The target was a DUF4314 domain-containing protein.

Target sequence: MNAKIVELLKRRYPAGTRVRLLKMEDPNPVPVGMLGTVEDVDDIGSLIVQWDNGRQLHVLHGIDEVEKIDS

Starting minibinder sequence: NKENEREIKEIDKILELLSEAMKKISEGKYKEAAKLLGEIRDRLKKMFPGMREQPEVKKFSKGEDLTEEDWKYLKGYLGRISKALEFIKKSLAQ

The predicted pose of the binder on its target:
């Protein structure tokens, strides 16, 4: 993963950022529209998200899609 | 470019292991899948030391037996990781 891209993601999604899932092609995802809180961004650009339904399910940059929620 | 070629080769090896692991999970061959998962995890951690683990991988790493539901969730995640690695590989080939 390009370190510049990872650094940009960390700036865009600081810990505490609220997000809504838009797209995830996983056979067992959290539902589209589910809200969650970003806990971290890792070295491959994954958003480590704690979803409001209790699940932790990583959002993979370039594969999955979220939108930030104004708070 | 020479460093990128080494990384591409390692990614290709991981992609091969991911494909095999997902197949073993689909076939219910969880002992074989677990062996592959261990190698996948170790290679990914070496390549990406700051990569965070999904809860199912953490459970596996603690030596706990994974449930059938854990394996289903993990298979979905491994499939998305495969796509992410393909994306990274394309970026390195530029």
């Amino acid at each position: 993963m390009n370190a510049k891209i990872v650094e940009l993601l960390k700036r865009r999604y600081p810990a505490g950022t609220r997000v809504r899932l838009l797209k995830m092609e996983d056979p067992n995802p959290v539902p589209v529209g589910m809200l969650g809180t970003v806990e971290d961004v890792d070295d491959i650009g994954s958003l480590i998200v704690q979803w409001d339904n209790g699940r932790q399910l990583h959002v993979l940059h370039g594969i999955d899609e979220v939108e930030k929620i104004d708070s | 470019n020479k460093e990128n070629e080494r990384e591409i080769k390692e990614i290709d090896k991981i992609l091969e292991l991911l494909s095999e692991a997902m197949k073993k999970i689909s076939e219910g061959k969880y002992k074989e899948a677990a062996k592959l998962l261990g190698e996948i995890r170790d290679r990914l951690k070496k390549m990406f030391p700051g990569m965070r683990e999904q809860p199912e991988v953490k459970k596996f790493s603690k030596g706990e037996d994974l449930t059938e539901e854990d394996w289903k969730y993990l298979k979905g995640y491994l499939g998305r990781i495969s796509k992410a690695l393909e994306f990274i590989k394309k970026s390195l080939a530029q």

All structures were computer models, and every effect on binding was predicted from them rather than measured.

## Variant 1: Y73V

Y73, in the binder's helix 4, lay against target residues N28 and R55. Replacing it with valine greatly reduced predicted binding, and the starting design remained the running best. The variant could not be placed reliably on the target. Valine is short and branches close to the backbone, so it probably could not reach the surface that the tyrosine ring had covered.

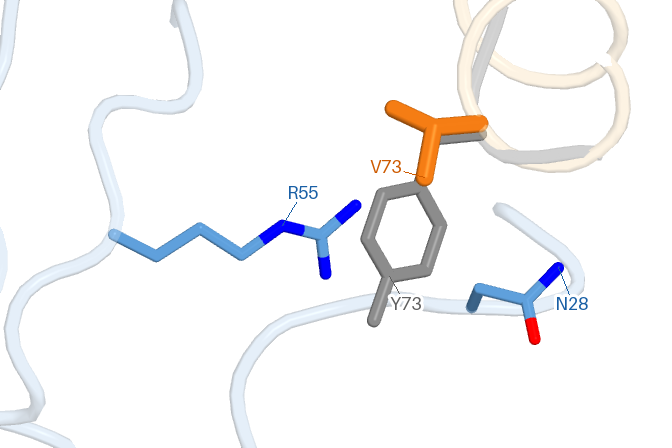
Y73V, laid onto the earlier design's pose near target N28 and R55, with the old side chain gray, the new one orange and target residues blue. Dashes in these pictures mark polar contacts in a single prediction; some don't hold up in repeat predictions, and the text doesn't count them.

## Variant 2: K83I

Further along helix 4, the binder's K83 formed a salt bridge with target E25 and touched target I63. The edit K83I was predicted to weaken binding sharply, and no dependable bound arrangement emerged. Lysine offers both a hydrocarbon stem and a charged tip. Isoleucine supplies only hydrocarbon, so losing the charge pair with E25 was a likely cause.

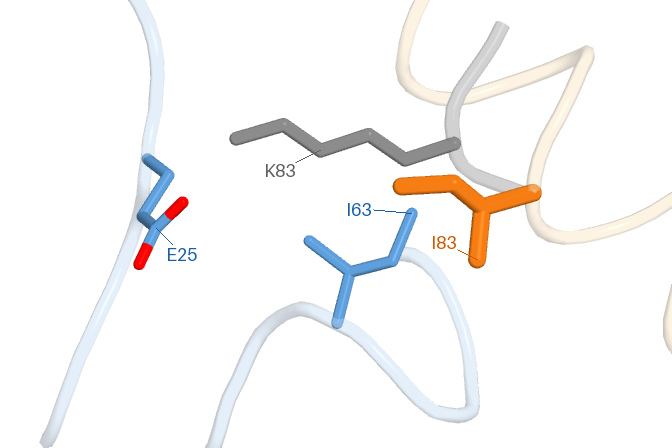
K83I beside target residues E25 and I63.

## Variant 3: Q54E

The binder's loop residue Q54 hydrogen-bonded to the backbone of target Q56 and H58 and rested against target L57 and H58. Q54E had a large negative predicted effect, leaving the binder's position uncertain. Glutamate has nearly the shape of glutamine, but its charged side chain cannot donate a hydrogen bond. That loss, or the added negative charge near an acidic target surface, may explain the result.

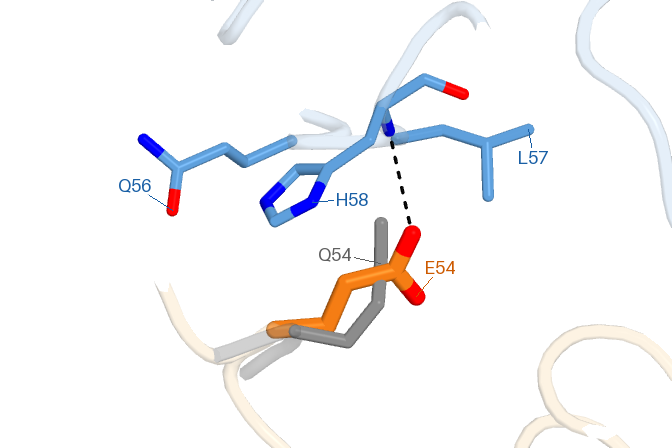
Q54E with target residues Q56, L57 and H58.

## Variant 4: K83R

K83R exchanged one positive side chain for another where the binder met target E25 and I63. Predicted binding was reduced, though less severely than with isoleucine.

Arginine kept the salt bridge and the I63 contact, and it also packed against E25 and hydrogen-bonded to its backbone. Elsewhere, binder Q54 gained a hydrogen bond to target H58, while binder R80 and I88 picked up target L60 and I44, respectively. These gains did not explain the decline, a reminder that extra contacts need not make a better design.

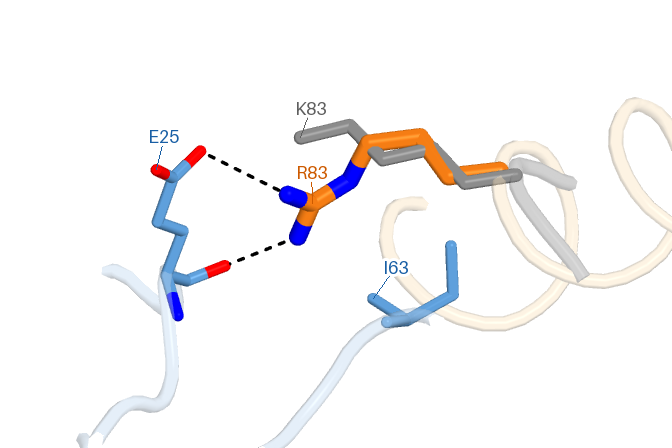
K83R alongside target residues E25 and I63.

## Variant 5: K58L

K58, in the binder's helix 3, only grazed target Q56. Changing it to leucine improved predicted binding, and K58L was carried forward in the new running best. The leucine had no persistent contact with the target, so the interface offered no direct explanation. Leucine suits helices and may have steadied this one just after the loop bearing binder R52 and Q54, but that was only a possibility.

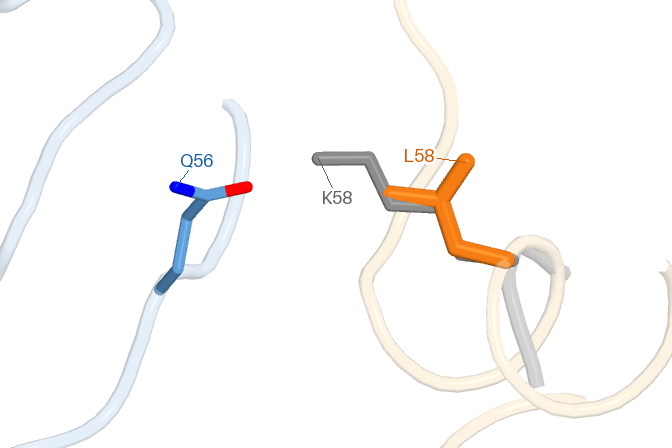
K58L and target residue Q56.

## Variant 6: R52K

From that binder loop, R52 made a salt bridge with target D40, formed a backbone hydrogen bond to target D42 and lay against D42 and I48, all in the target's strands. With R52K, predicted binding was much reduced, and the complex could not be modelled with confidence. Lysine preserved the charge, which suggested that the site also depended on arginine's longer reach or its flat guanidinium group, a good geometric partner for a carboxylate.

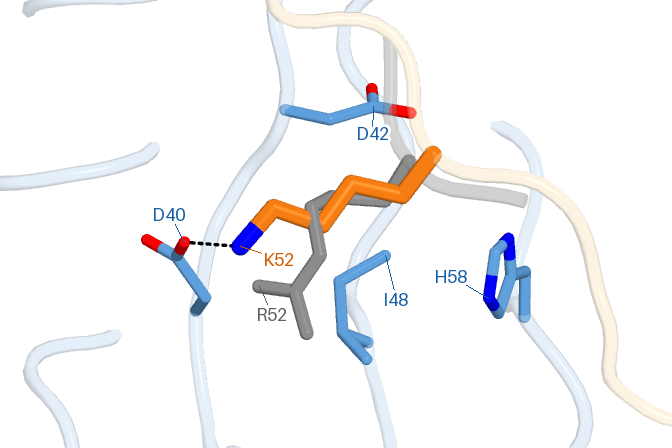
R52K among target residues D40, D42, I48 and H58.

## Variant 7: M51K

The neighboring binder residue, M51, made a hydrophobic contact with target I44. The predicted effect of M51K was strongly negative, with no trustworthy placement of the binder. A lysine might seem well suited to the nearby target residues D42 and D43, but methionine's partner had been nonpolar. Setting a charge against I44 probably carried a cost that those acids could not repay.

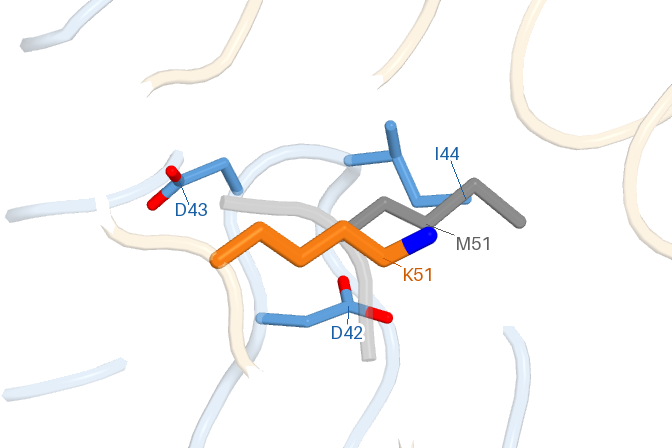
M51K near target residues D42, D43 and I44.

## Variant 8: K83F

K83F put an aromatic ring in place of the binder lysine that paired with target E25 and touched target I63. It was predicted to weaken binding considerably, and the model gave no clear docking arrangement. Phenylalanine could in principle pack against I63, but like isoleucine it had no charge to offer E25, which was the likely problem.

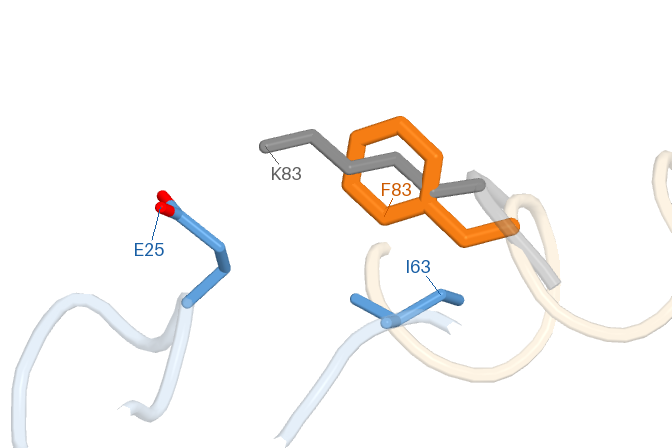
K83F next to target residues E25 and I63.

## Variant 9: R80I

R80, in the binder's helix 4, formed salt bridges with target D26 and D64 and a hydrogen bond to the backbone of target H58. It also lay against target M24, E25 and L60. R80I reduced predicted binding by a wide margin.

Isoleucine touched only target E25, D26 and P27, with none of arginine's polar bonds. The rest of the interface shifted too: binder Q54 lost its hydrogen bond to the target Q56 backbone, binder K72 left target N28, and binder Y73 left target R55. In exchange, Y73 packed against and hydrogen-bonded to D26, and binder E56 formed a salt bridge with R55. R80 therefore seemed to help set the position of the whole binder.

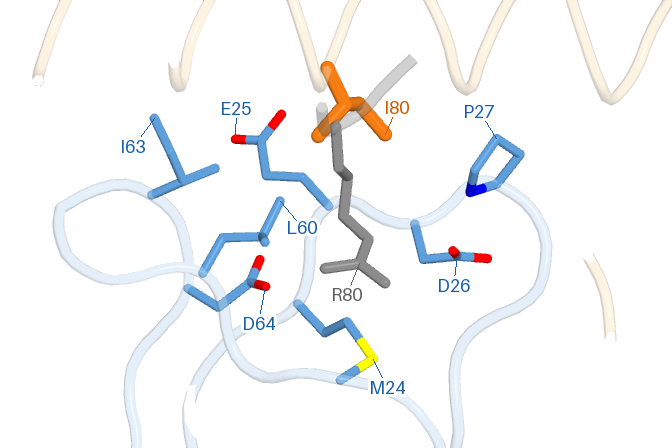
R80I with target residues M24, E25, D26, P27, L60, I63 and D64.

## Variant 10: R80L

R80L placed leucine where the binder's arginine had linked target D26, D64 and the H58 backbone. The predicted effect was large and negative.

Leucine reached the target's hydrophobic L60 and I63, as well as E25 and D26. Binder Q54 and Y73 gained hydrogen bonds to D26, and binder E56 paired with target R55, but Q54, K72 and Y73 lost the same contacts as in R80I. Nonpolar packing apparently could not substitute for a positive group between the target's aspartates.

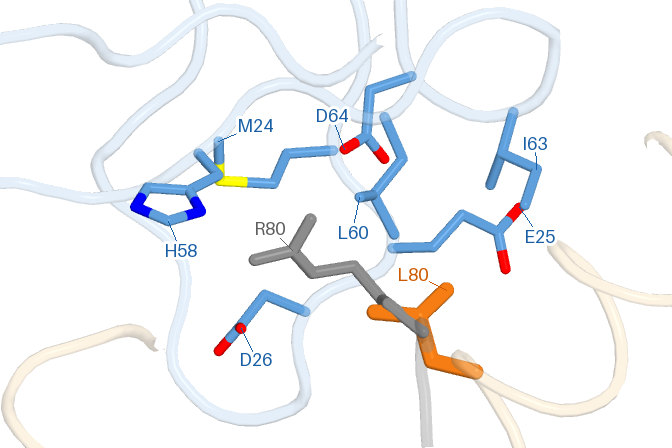
R80L among target residues M24, E25, D26, H58, L60, I63 and D64.

## Variant 11: R52V

R52V shortened the binder loop residue that paired with target D40 and lay across target D42 and I48. This edit was predicted to weaken binding greatly.

Valine kept the backbone hydrogen bond to D42, still packed against D42 and I48, and touched target H58, but the salt bridge was gone. Binder F48 gained a contact with target D43, and binder Q54, E56, K72 and Y73 rearranged much as in R80I. Taken with R52K, this suggested that neither packing nor charge alone was enough here.

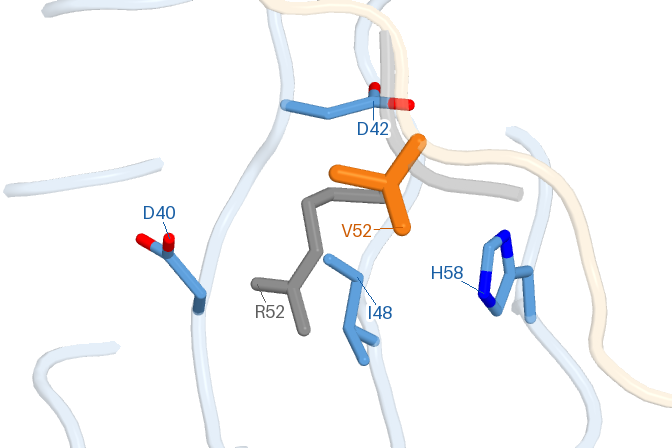
R52V beside target residues D40, D42, I48 and H58.

## Variant 12: Y73D

Y73D introduced a small acid where the binder's tyrosine had covered target N28 and R55. Predicted binding was severely reduced, and no reliable complex was obtained. Although aspartate could in principle pair with R55, it shares valine's short reach and lack of a ring. Both edits pointed to a need for a broad packing surface.

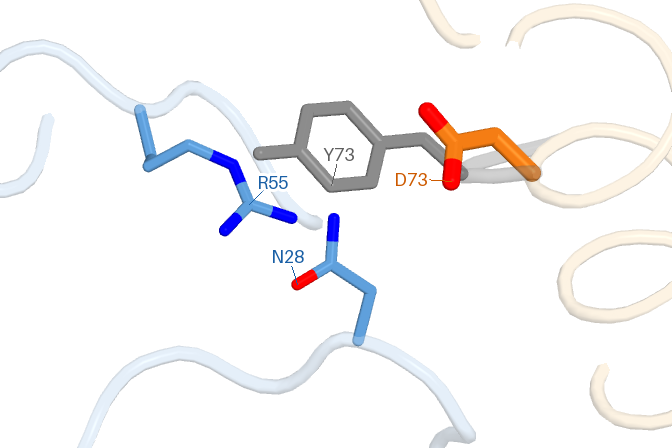
Y73D with target residues N28 and R55.

## Variant 13: R80K

R80K retained the positive charge at the binder position that engaged target D26, D64 and the H58 backbone. Its predicted effect was strongly negative.

Lysine preserved the salt bridges and touched target E25 and L60, but it hydrogen-bonded to the backbone of E25 instead of H58 and no longer reached target M24. Binder Q54, K72 and Y73 lost the same contacts as in R80I, while binder E56, Y73 and F87 gained target R55, P27 and H61, respectively. Since the charge pairs survived, arginine's shape and spread of hydrogen-bond donors probably mattered as well.

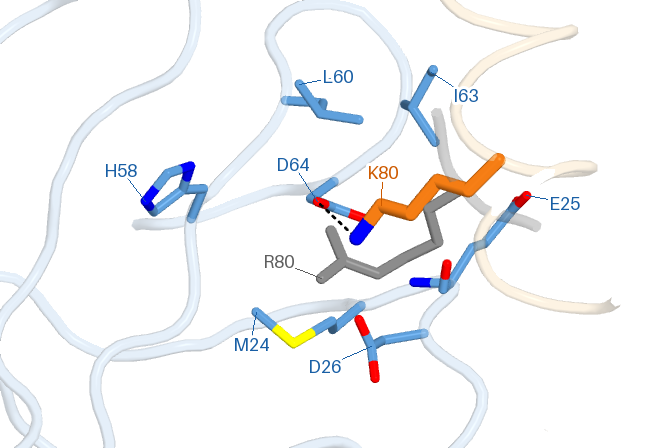
R80K near target residues M24, E25, D26, H58, L60, I63 and D64.

## Variant 14: K83Y

With K83Y, tyrosine replaced the binder lysine that contacted target E25 and I63. Predicted binding was greatly reduced, and how the variant would sit remained unresolved. A hydroxyl can hydrogen-bond to glutamate but cannot balance its charge. Every uncharged replacement tried here fared worse than arginine, consistent with a need for the salt bridge.

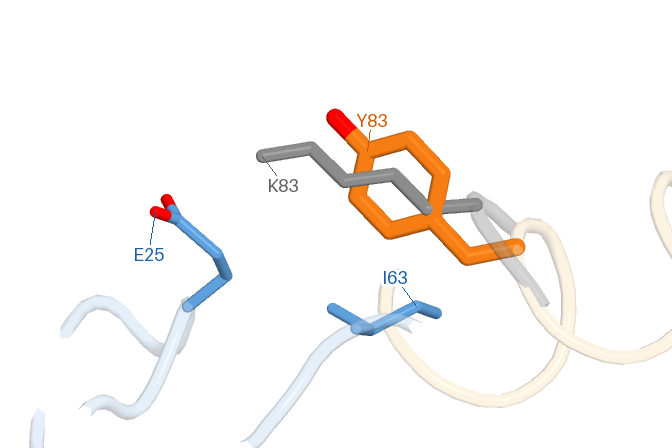
K83Y alongside target residues E25 and I63.

## Variant 15: I88M

Toward the end of the binder's helix 4, I88 rested on target I44. I88M was predicted to strengthen binding, and it joined K58L in the running best.

Methionine kept the I44 contact and also reached target M1. Binder G50 gained a backbone-to-backbone hydrogen bond with target D43, while binder K83 lost its packing against target I63. The longer, more flexible side chain plausibly fitted this nonpolar patch better, although the adjustment at G50 may also have contributed.

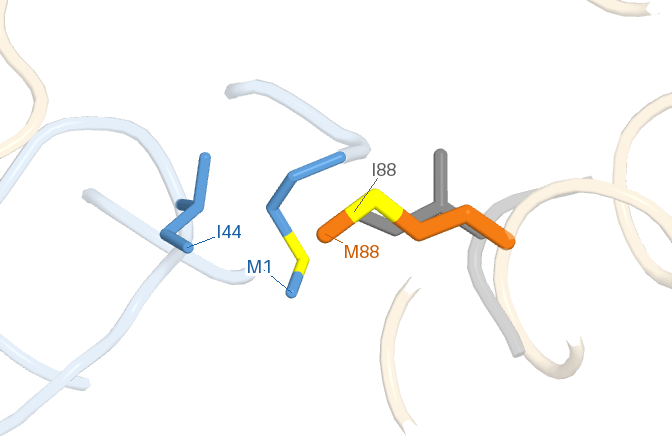
I88M with target residues M1 and I44.

## Variant 16: R80K

R80K was now made in the design carrying M88, where binder R80 still paired with target D26 and D64, bonded to the target H58 backbone and touched target M24 and E25. Predicted binding was sharply reduced, so the running best stood. This time the variant had no convincing position on the target. The similar outcome in both backgrounds supported the inference that this site needed more from arginine than its charge.

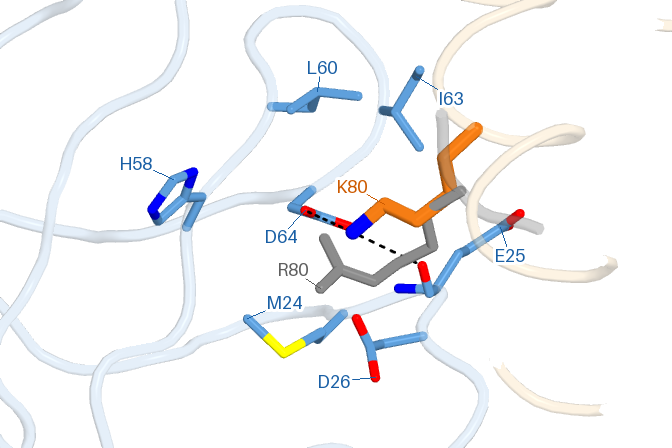
R80K and target residues M24, E25, D26, H58, L60, I63 and D64.

## What the predictions favored

The best design overall carried K58L and I88M. Its predicted binding was much improved over the start, and its interface was modelled with confidence.

Final sequence: NKENEREIKEIDKILELLSEAMKKISEGKYKEAAKLLGEIRDRLKKMFPGMREQPEVLKFSKGEDLTEEDWKYLKGYLGRISKALEFMKKSLAQ

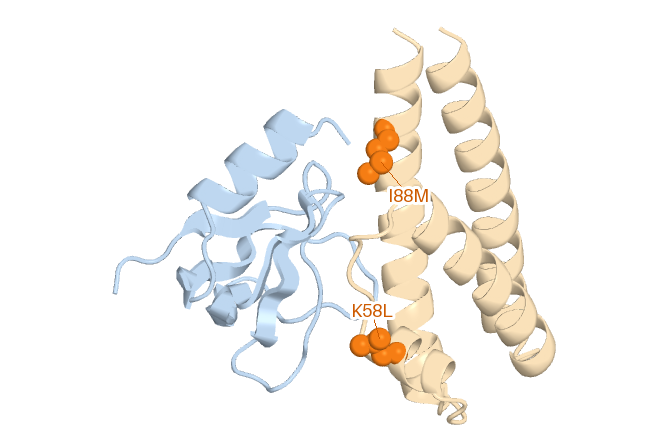
The whole final complex, with the target pale blue, the binder pale orange and the side chains changed by K58L and I88M as orange spheres.

The predictions favored a binder that met the target's acids with particular positive side chains: arginine at binder position 52 for target D40, arginine at 80 for target D26, D64 and the H58 backbone, and lysine at 83 for target E25. They also favored a neutral amide at binder position 54 to bond with the target backbone, and a large ring at 73 to cover target N28 and R55.

Target I44 was best served by nonpolar partners, supplied by binder F48, M51 and M88, with methionine preferred to isoleucine at 88. Binder G50, K72 and I81 also touched the target but were never varied. At binder position 58, outside the steady contacts, leucine was preferred to lysine.

The edits to avoid, on these predictions, were removing the charge at binder positions 52, 80 or 83, putting lysine at 51 or glutamate at 54, and shrinking Y73. Even exchanges between arginine and lysine reduced predicted binding, so this target appeared to want a matching shape along with a matching charge.